Engineer: The target is a DUF1905 domain-containing protein: MADPRLEVYRRDQVYPVRMIIEFDGDVFRWDAREDSAWFFTAVPPELSEEIREIPRPYRGFGSVRVRAQIGGSEWSTSIFPGSSGSYVLPLKKKVRDAESLVEGGPVSVRLEVLDG

The starting nanobody, numbered sequentially along its chain, is: EVQLVESGGGLVQPGGSLRLSCAASGVTLFLIYMGWFRQAPGKGREFVATHSHFPGDDRTNYADSVKGRFTISRDNAGNSVYLQMNSLRAEDTAVYYCLFVVFSDPEDPEEEEYWGQGTQVTVSS

Predicted complex (target, then binder):
């Protein structure tokens, strides 16, 4: 049985697709562990579906590499499959502090989907 | 440093059952992907069962050769994952490895991959 990551990789297909999306969302907290809190925002379902339709090499369990921008903060990261068909974007502390992001508060996000 | 400890391997007759366990030692981690892989003598490491975990995402995949016989499960409180193996066959003989893909730093979440040392499962009469 082949590695799942290898099964989605298609060597003979090159799609130089650059997709940029912008959306407003909310910061939400996820308590996976008693001793820590993790913060995310969800990519709207319609935009998430557009991202899923771009052919690309499979990474991990379906994550997608992105260049994220919130206010003056810009960084490279991954978005991950979440519930109800939406991808979720982890919000690291440095960005949350620089952009004054708080749980339950609004966030405006620009993502550039990277082809790898 | 995070280390994965597998247990539950051993010698079993065809048709028998075993339950493998894999636990992270040390600090609690945010698990995003977990799974079991195996390596039979003379072969490469192959996928057995995986579980994707993210807020509200609970997807499970099995290799065709084990569907209906093996079940992956987890214990959220202990950062443990299990593989229940029923109706074991000689071709299931292998070293079984667990895999965790995690975030270890809530302040700077980046994917990290950890493999266990492996546990031997031998199916022989």
């Amino acid at each position: 049985m082949a590695d799942p990551r290898l099964e989605v990789y298609r060597r003979d297909q090159v799609y130089p697709v650059r997709m940029i999306i912008e959306f407003d969302g909310d910061v939400f907290r996820w308590d996976a562990r008693e001793d820590s809190a993790w913060f995310f925002t969800a990519v709207p379902p319609e935009l998430s579906e557009e991202i899923r339709e771009i052919p690309r090499p499979y990474r991990g369990f379906g994550s997608v590499r992105v260049r994220a921008q919130i206010g003056g903060s810009e960084w490279s990261t991954s978005i991950f499959p979440g519930s109800s068909g939406s991808y979720v974007l982890p919000l690291k502390k440095k960005v949350r502090d620089a952009e004054s992001l708080v749980e339950g508060g609004p966030v405006s996000v620009r993502l550039e989907v990277l082809d790898g | 440093e995070v280390q994965l400890v597998e247990s539950g391997g051993g010698l079993v007759q065809p048709g028998g059952s075993l339950r493998l366990s894999c636990a992270a030692s040390g600090v609690t981690l945010f698990l995003i992907y977990m799974g079991w892989f195996r390596q039979a003598p003379g072969k490469g490491r192959e996928f057995v069962a995986t579980h994707s975990h993210f807020p509200g995402d609970d997807r499970t995949n099995y290799a065709d050769s084990v569907k209906g016989r093996f079940t992956i499960s987890r214990d959220n409180a202990g950062n443990s994952v299990y593989l229940q193996m029923n109706s074991l066959r000689a071709e299931d003989t292998a070293v079984y490895y667990c895999l965790f893909v995690v975030f270890s730093d809530p302040e700077d979440p980046e994917e990290e991959e950890y493999w266990g040392q492996g546990t031997q499962v031998t199916v022989s009469s």

Analyst: Every structure and every effect on binding described here is computed rather than measured.

Engineer: What does F103->S in the binder's CDR3 do?

Analyst: The predicted effect is strongly negative. F103 rests against the target's W38 and F80, whereas with serine the binder has no reliable modelled placement. A small polar side chain probably cannot cover those aromatic rings.

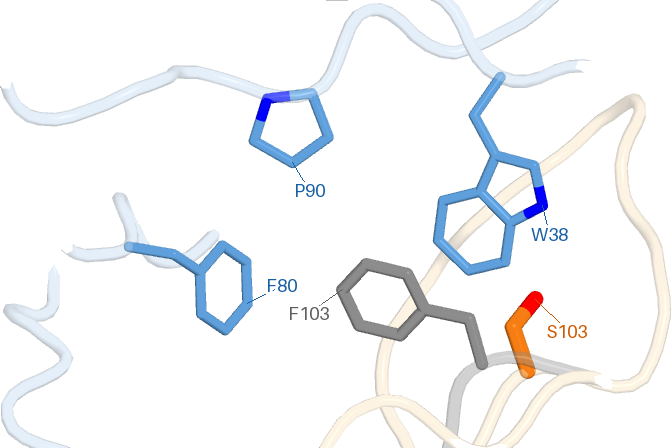
F103->S near target W38, F80 and P90, with the old side chain gray, the new one orange and target residues blue. In every panel, a dashed line is a polar contact in that particular model; the text counts only contacts that most of the models share.

Engineer: And F103->I?

Analyst: The calculation disfavors it. Isoleucine still meets target W38 and F80, but the binder shifts, and its P109 loses target W38 and K92. Branching close to the backbone may fit awkwardly here.

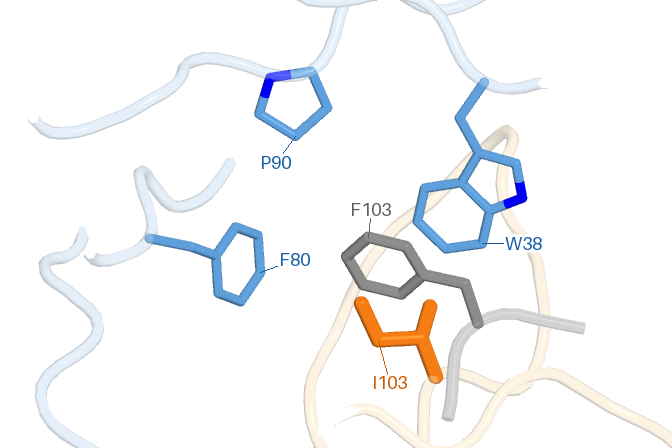
F103->I beside target W38, F80 and P90.

Engineer: What about T28->V with I32->K in CDR1?

Analyst: The predicted effect is negative. Binder T28 has no consistent partner and I32 only grazes target F80, yet after the edits the binder's placement is uncertain. A charge near aromatic surface could be costly, though this step cannot separate the edits.

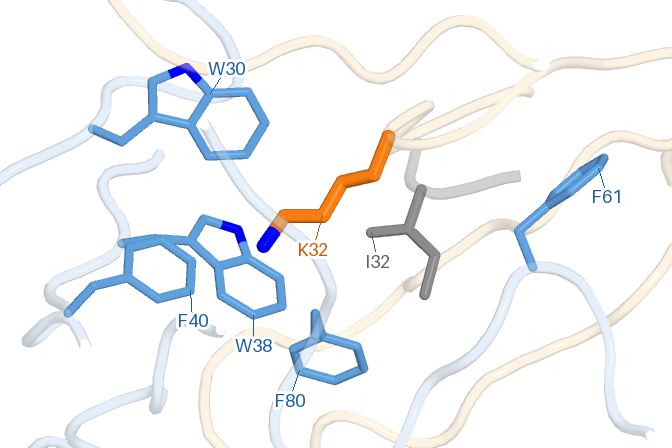
I32->K with target W30, W38, F40, F61 and F80.

Engineer: How does Y33->W in CDR1 fare?

Analyst: It is disfavored by the calculation. Tryptophan keeps tyrosine's contact with target F61 and adds F80 and P81, while binder E107 gains a salt bridge to target R96. These gains do not explain the result.

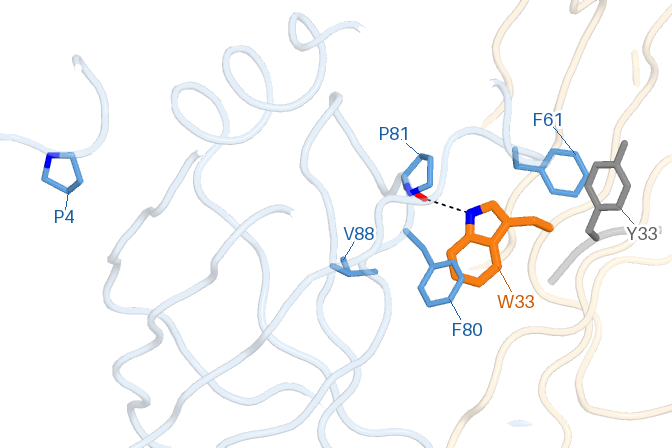
Y33->W among target P4, F61, F80, P81 and V88.

Engineer: What happens with E107->D in CDR3?

Analyst: The predicted effect is neutral, so the starting design remains our template. Both residues lie against target K93 and form a backbone-to-backbone hydrogen bond with it, which needs no particular side chain. Aspartate adds a salt bridge to target R96 without evident benefit.

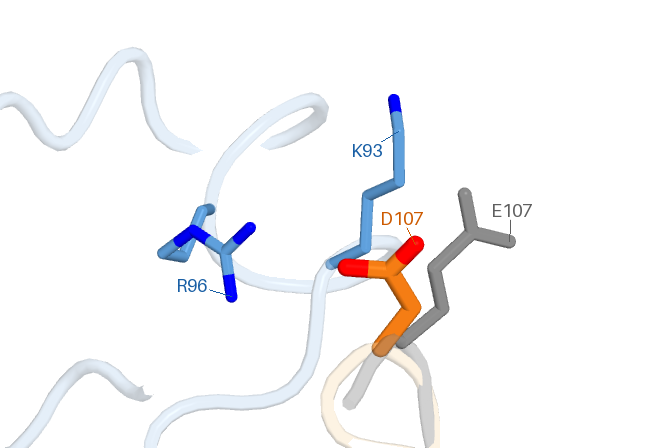
E107->D near target K93 and R96.

Engineer: Suppose we combine P55->L in CDR2 with F103->L.

Analyst: The calculation favors the pair, and both edits enter the template. L55 keeps proline's contacts with target W30 and F40 and extends to F28 and V88. L103 retains target W38 and F80 and adds F40. Elsewhere, binder I32 settles against target F80, binder F37 meets target F61, and binder Y33 hydrogen-bonds to the backbone of target P81. Leucine's shape may suit this hydrophobic surface, but neither edit can be credited alone.

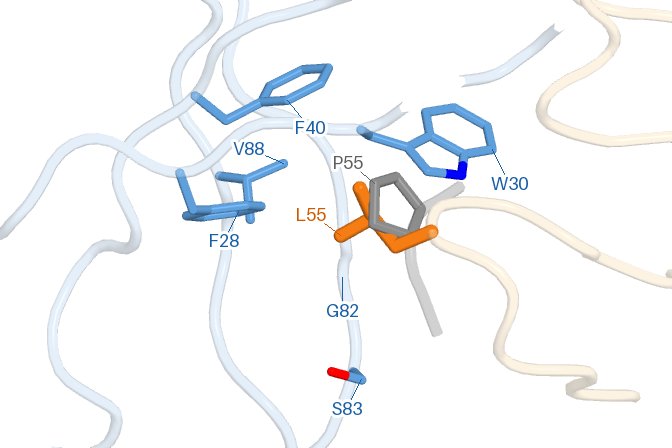
P55->L with target F28, W30, F40, G82, S83 and V88.

Engineer: What about F54->L in CDR2 with V101->F in CDR3?

Analyst: Their predicted effect is negative. F54 spans target W30, F40, F80 and V88, while leucine reaches only W30 and F80. F101 adds target F80 to valine's contact with F61, but binder I32 loses F80. Either the missing ring at 54 or crowding from 101 could be responsible.

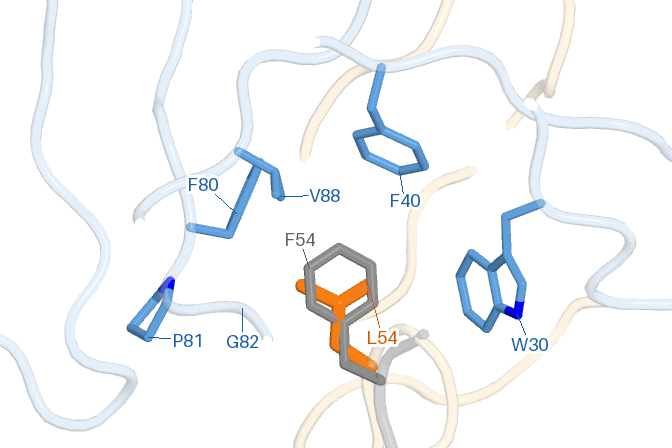
F54->L among target W30, F40, F80, P81, G82 and V88.

Engineer: And F30->Q in CDR1?

Analyst: The predicted effect is positive, and Q30 joins the template. Glutamine preserves phenylalanine's contacts with target A32 and W38 and also reaches target W30. A flexible chain with a polar tip may lie along the tryptophans while remaining partly in water.

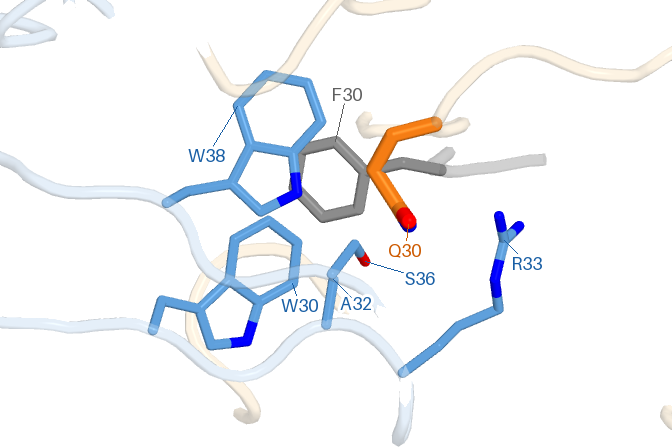
F30->Q near target W30, A32, R33, S36 and W38.

Engineer: What does G56->N in CDR2 do?

Analyst: The calculation is essentially indifferent, so the template keeps glycine. G56 hardly reaches target W30, whereas asparagine hydrogen-bonds to it. That bond may only repay the cost of taking polar groups out of water.

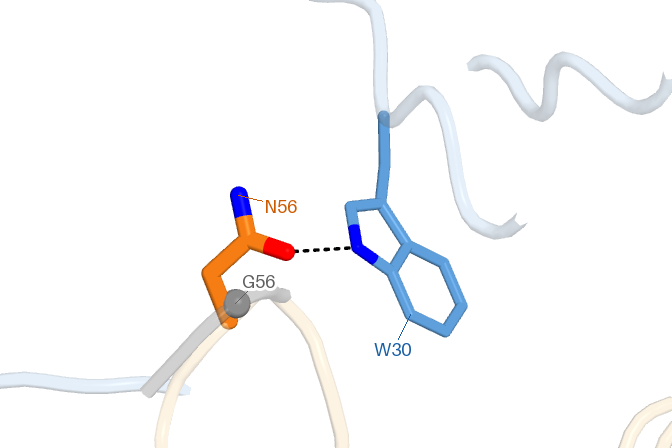
G56->N beside target W30.

Engineer: How about I32->F in CDR1?

Analyst: It is strongly disfavored by the calculation. In this template, I32 nestles against target W30 and F80. Phenylalanine merely brushes F80, and binder Q30 loses target W38. A new salt bridge from binder E107 to target R96 does not compensate. The ring probably fits poorly in the space isoleucine occupies.

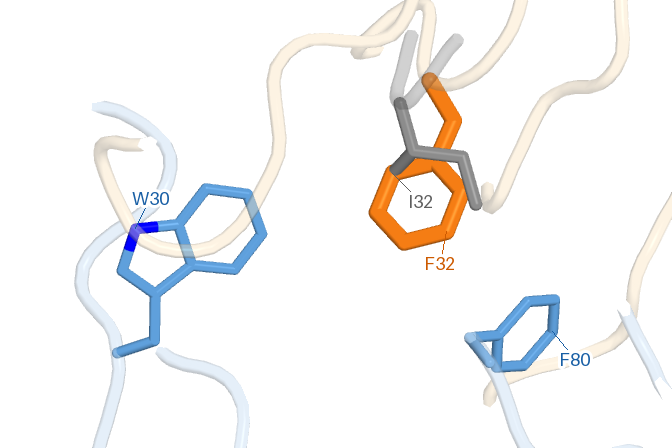
I32->F with target W30 and F80.

Engineer: And I32->P together with H53->L in CDR2?

Analyst: The predicted effect is negative and large. Proline keeps none of isoleucine's packing, and position 53 only skims target W30 with either side chain. Binder Q30 loses target W30, A32 and W38, although binder L29 picks up target R33. Proline may distort CDR1, but a contribution from H53->L cannot be excluded.

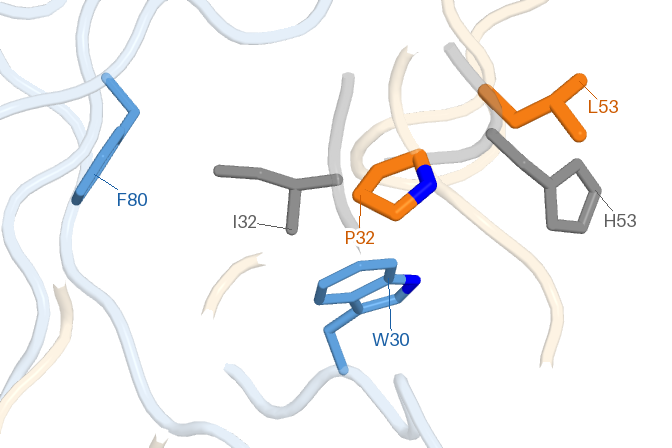
I32->P and H53->L near target W30 and F80.

Engineer: What comes of D108->G in CDR3?

Analyst: The calculation disfavors it. Either residue makes only glancing contact with target K92, and binder E111 gains a salt bridge to target R59, so the contacts offer no explanation. Glycine might make the loop too flexible.

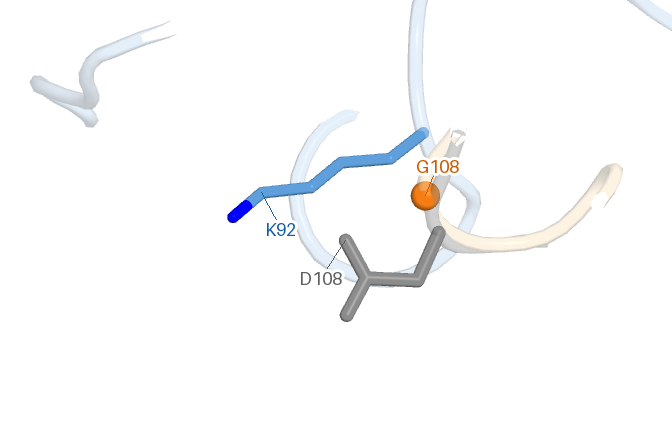
D108->G beside target K92.

Engineer: What about I32->V with L55->I?

Analyst: This step has a strongly negative predicted effect. I55 retains leucine's contacts with target W30, F40 and V88 and adds F28, but V32 loses its hold on target W30 and F80. In CDR3, P109 loses target K92, and E107 bonds differently to the backbone of target K93. Shortening residue 32 is a plausible cause, though that edit is not isolated.

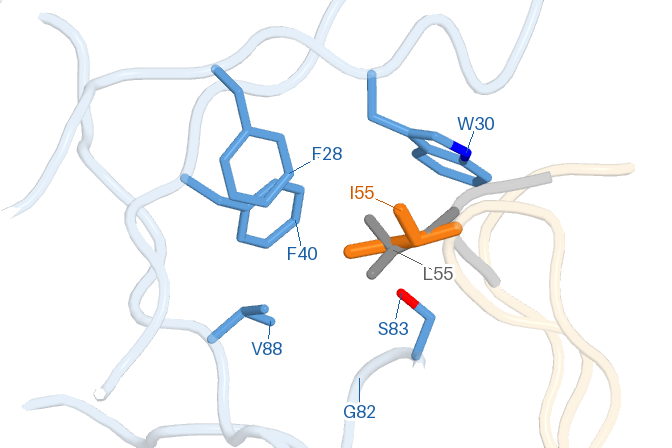
L55->I among target F28, W30, F40, G82, S83 and V88.

Engineer: Suppose Y33->A is paired with G56->N.

Analyst: The pair is favored by the calculation, and both edits enter the template. Alanine still touches target F61 but gives up tyrosine's hydrogen bond to the backbone of target P81. N56 again bonds to target W30. Binder F47, in the framework, and T50 now lie against target Y58, with T50 also hydrogen-bonding to it.

Since G56->N alone is neutral on the same template, the gain appears to need Y33->A, by itself or in combination. Removing bulk may let the target loop carrying Y58 and F61 approach, which would also fit tryptophan being disfavored at 33.

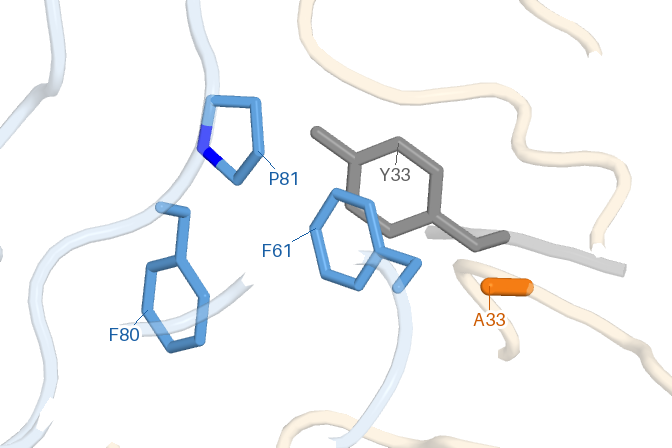
Y33->A with target F61, F80 and P81.

Engineer: How does V101->Q in CDR3 fare?

Analyst: Its predicted effect is negative. Valine sits against target G60, while glutamine meets F61 instead. Binder I32 loses target F61, and binder T50 loses both its packing and its hydrogen bond with target Y58. A longer side chain may displace that target loop.

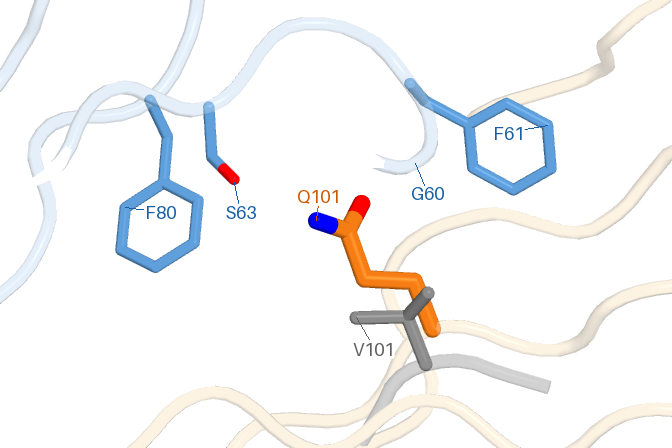
V101->Q near target G60, F61, S63 and F80.

Engineer: And E107->Q with P109->W, both in CDR3?

Analyst: The prediction is about unchanged, and the template stays as it is. Q107 preserves the packing and backbone bond with target K93. W109 keeps target W38 and P90 and trades K92 for F40 and F80. Meanwhile, binder L103 loses target F80, and binder E111 loses its salt bridge to target R59 and its hydrogen bond to target S63. The gains and losses may cancel.

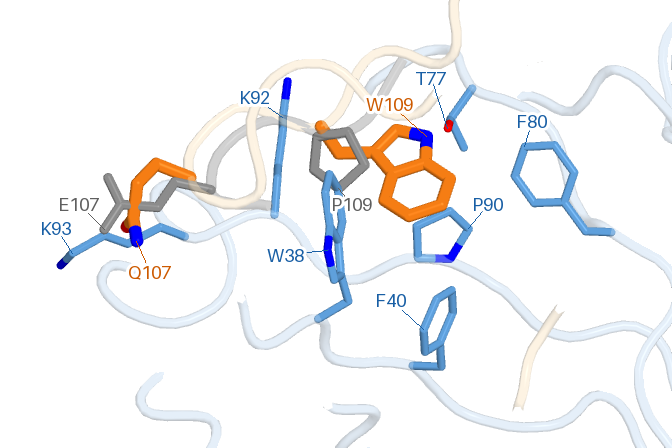
P109->W and E107->Q with target W38, F40, T77, F80, P90, K92 and K93.

Engineer: What does D105->T in CDR3 do?

Analyst: The predicted effect is positive, so T105 goes into the template. Both residues have only marginal contact with target W38, which leaves the gain unexplained locally. Elsewhere, binder I32 regains target F80, and binder R59 loses a hydrogen bond to the backbone of target P81. Threonine may act indirectly, through the loop's shape.

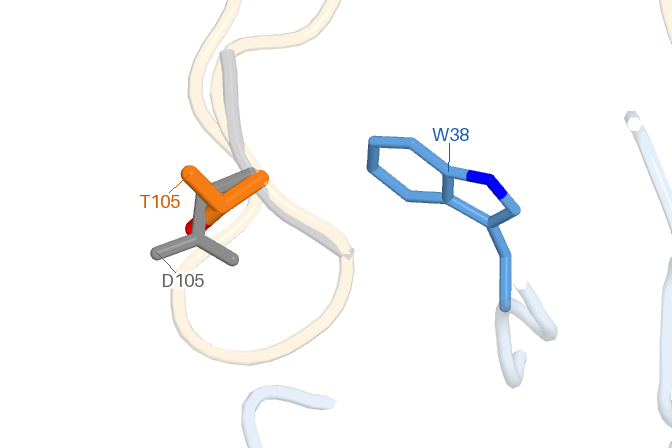
D105->T beside target W38.

Engineer: Which design is best overall?

Analyst: The one carrying F30->Q, Y33->A, P55->L, G56->N, F103->L and D105->T. The calculation strongly favors it over the start, and its interface is predicted with confidence. Its sequence is: EVQLVESGGGLVQPGGSLRLSCAASGVTLQLIAMGWFRQAPGKGREFVATHSHFLNDDRTNYADSVKGRFTISRDNAGNSVYLQMNSLRAEDTAVYYCLFVVLSTPEDPEEEEYWGQGTQVTVSS

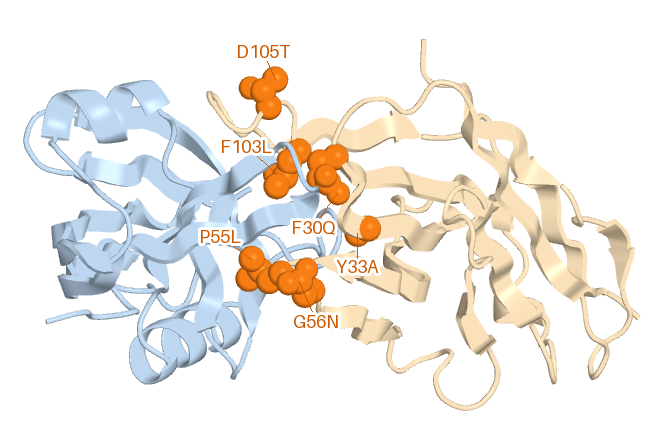
The final complex, with the target pale blue, the binder pale orange and side chains that differ from the start as orange spheres.

Engineer: So what does this target want from a binder?

Analyst: The predictions favor closely fitted hydrophobic side chains over the target's aromatic surface of W30, W38, F40 and F80. Binder I32, F54, L55 and L103 carry that packing, with P106 and P109 against target W38 and a flexible Q30 alongside. Position 32 looks especially particular: every step replacing isoleucine is disfavored, though only phenylalanine is tried alone. The support for F54 and for the leucines comes from paired edits.

At the target loop from Y58 to F61, the predictions favor small side chains, alanine at binder 33 and valine at 101, apparently leaving room for binder F47 and T50 to meet target Y58. In CDR3, they favor threonine over aspartate at 105, while the backbone bond from 107 to target K93 survives with glutamate, aspartate or glutamine.

They argue against serine or isoleucine at binder 103, added bulk at 33 or 101, and glycine at 108. An extra salt bridge or hydrogen bond does not reliably improve predicted binding, so preserve the fit against the aromatic surface first.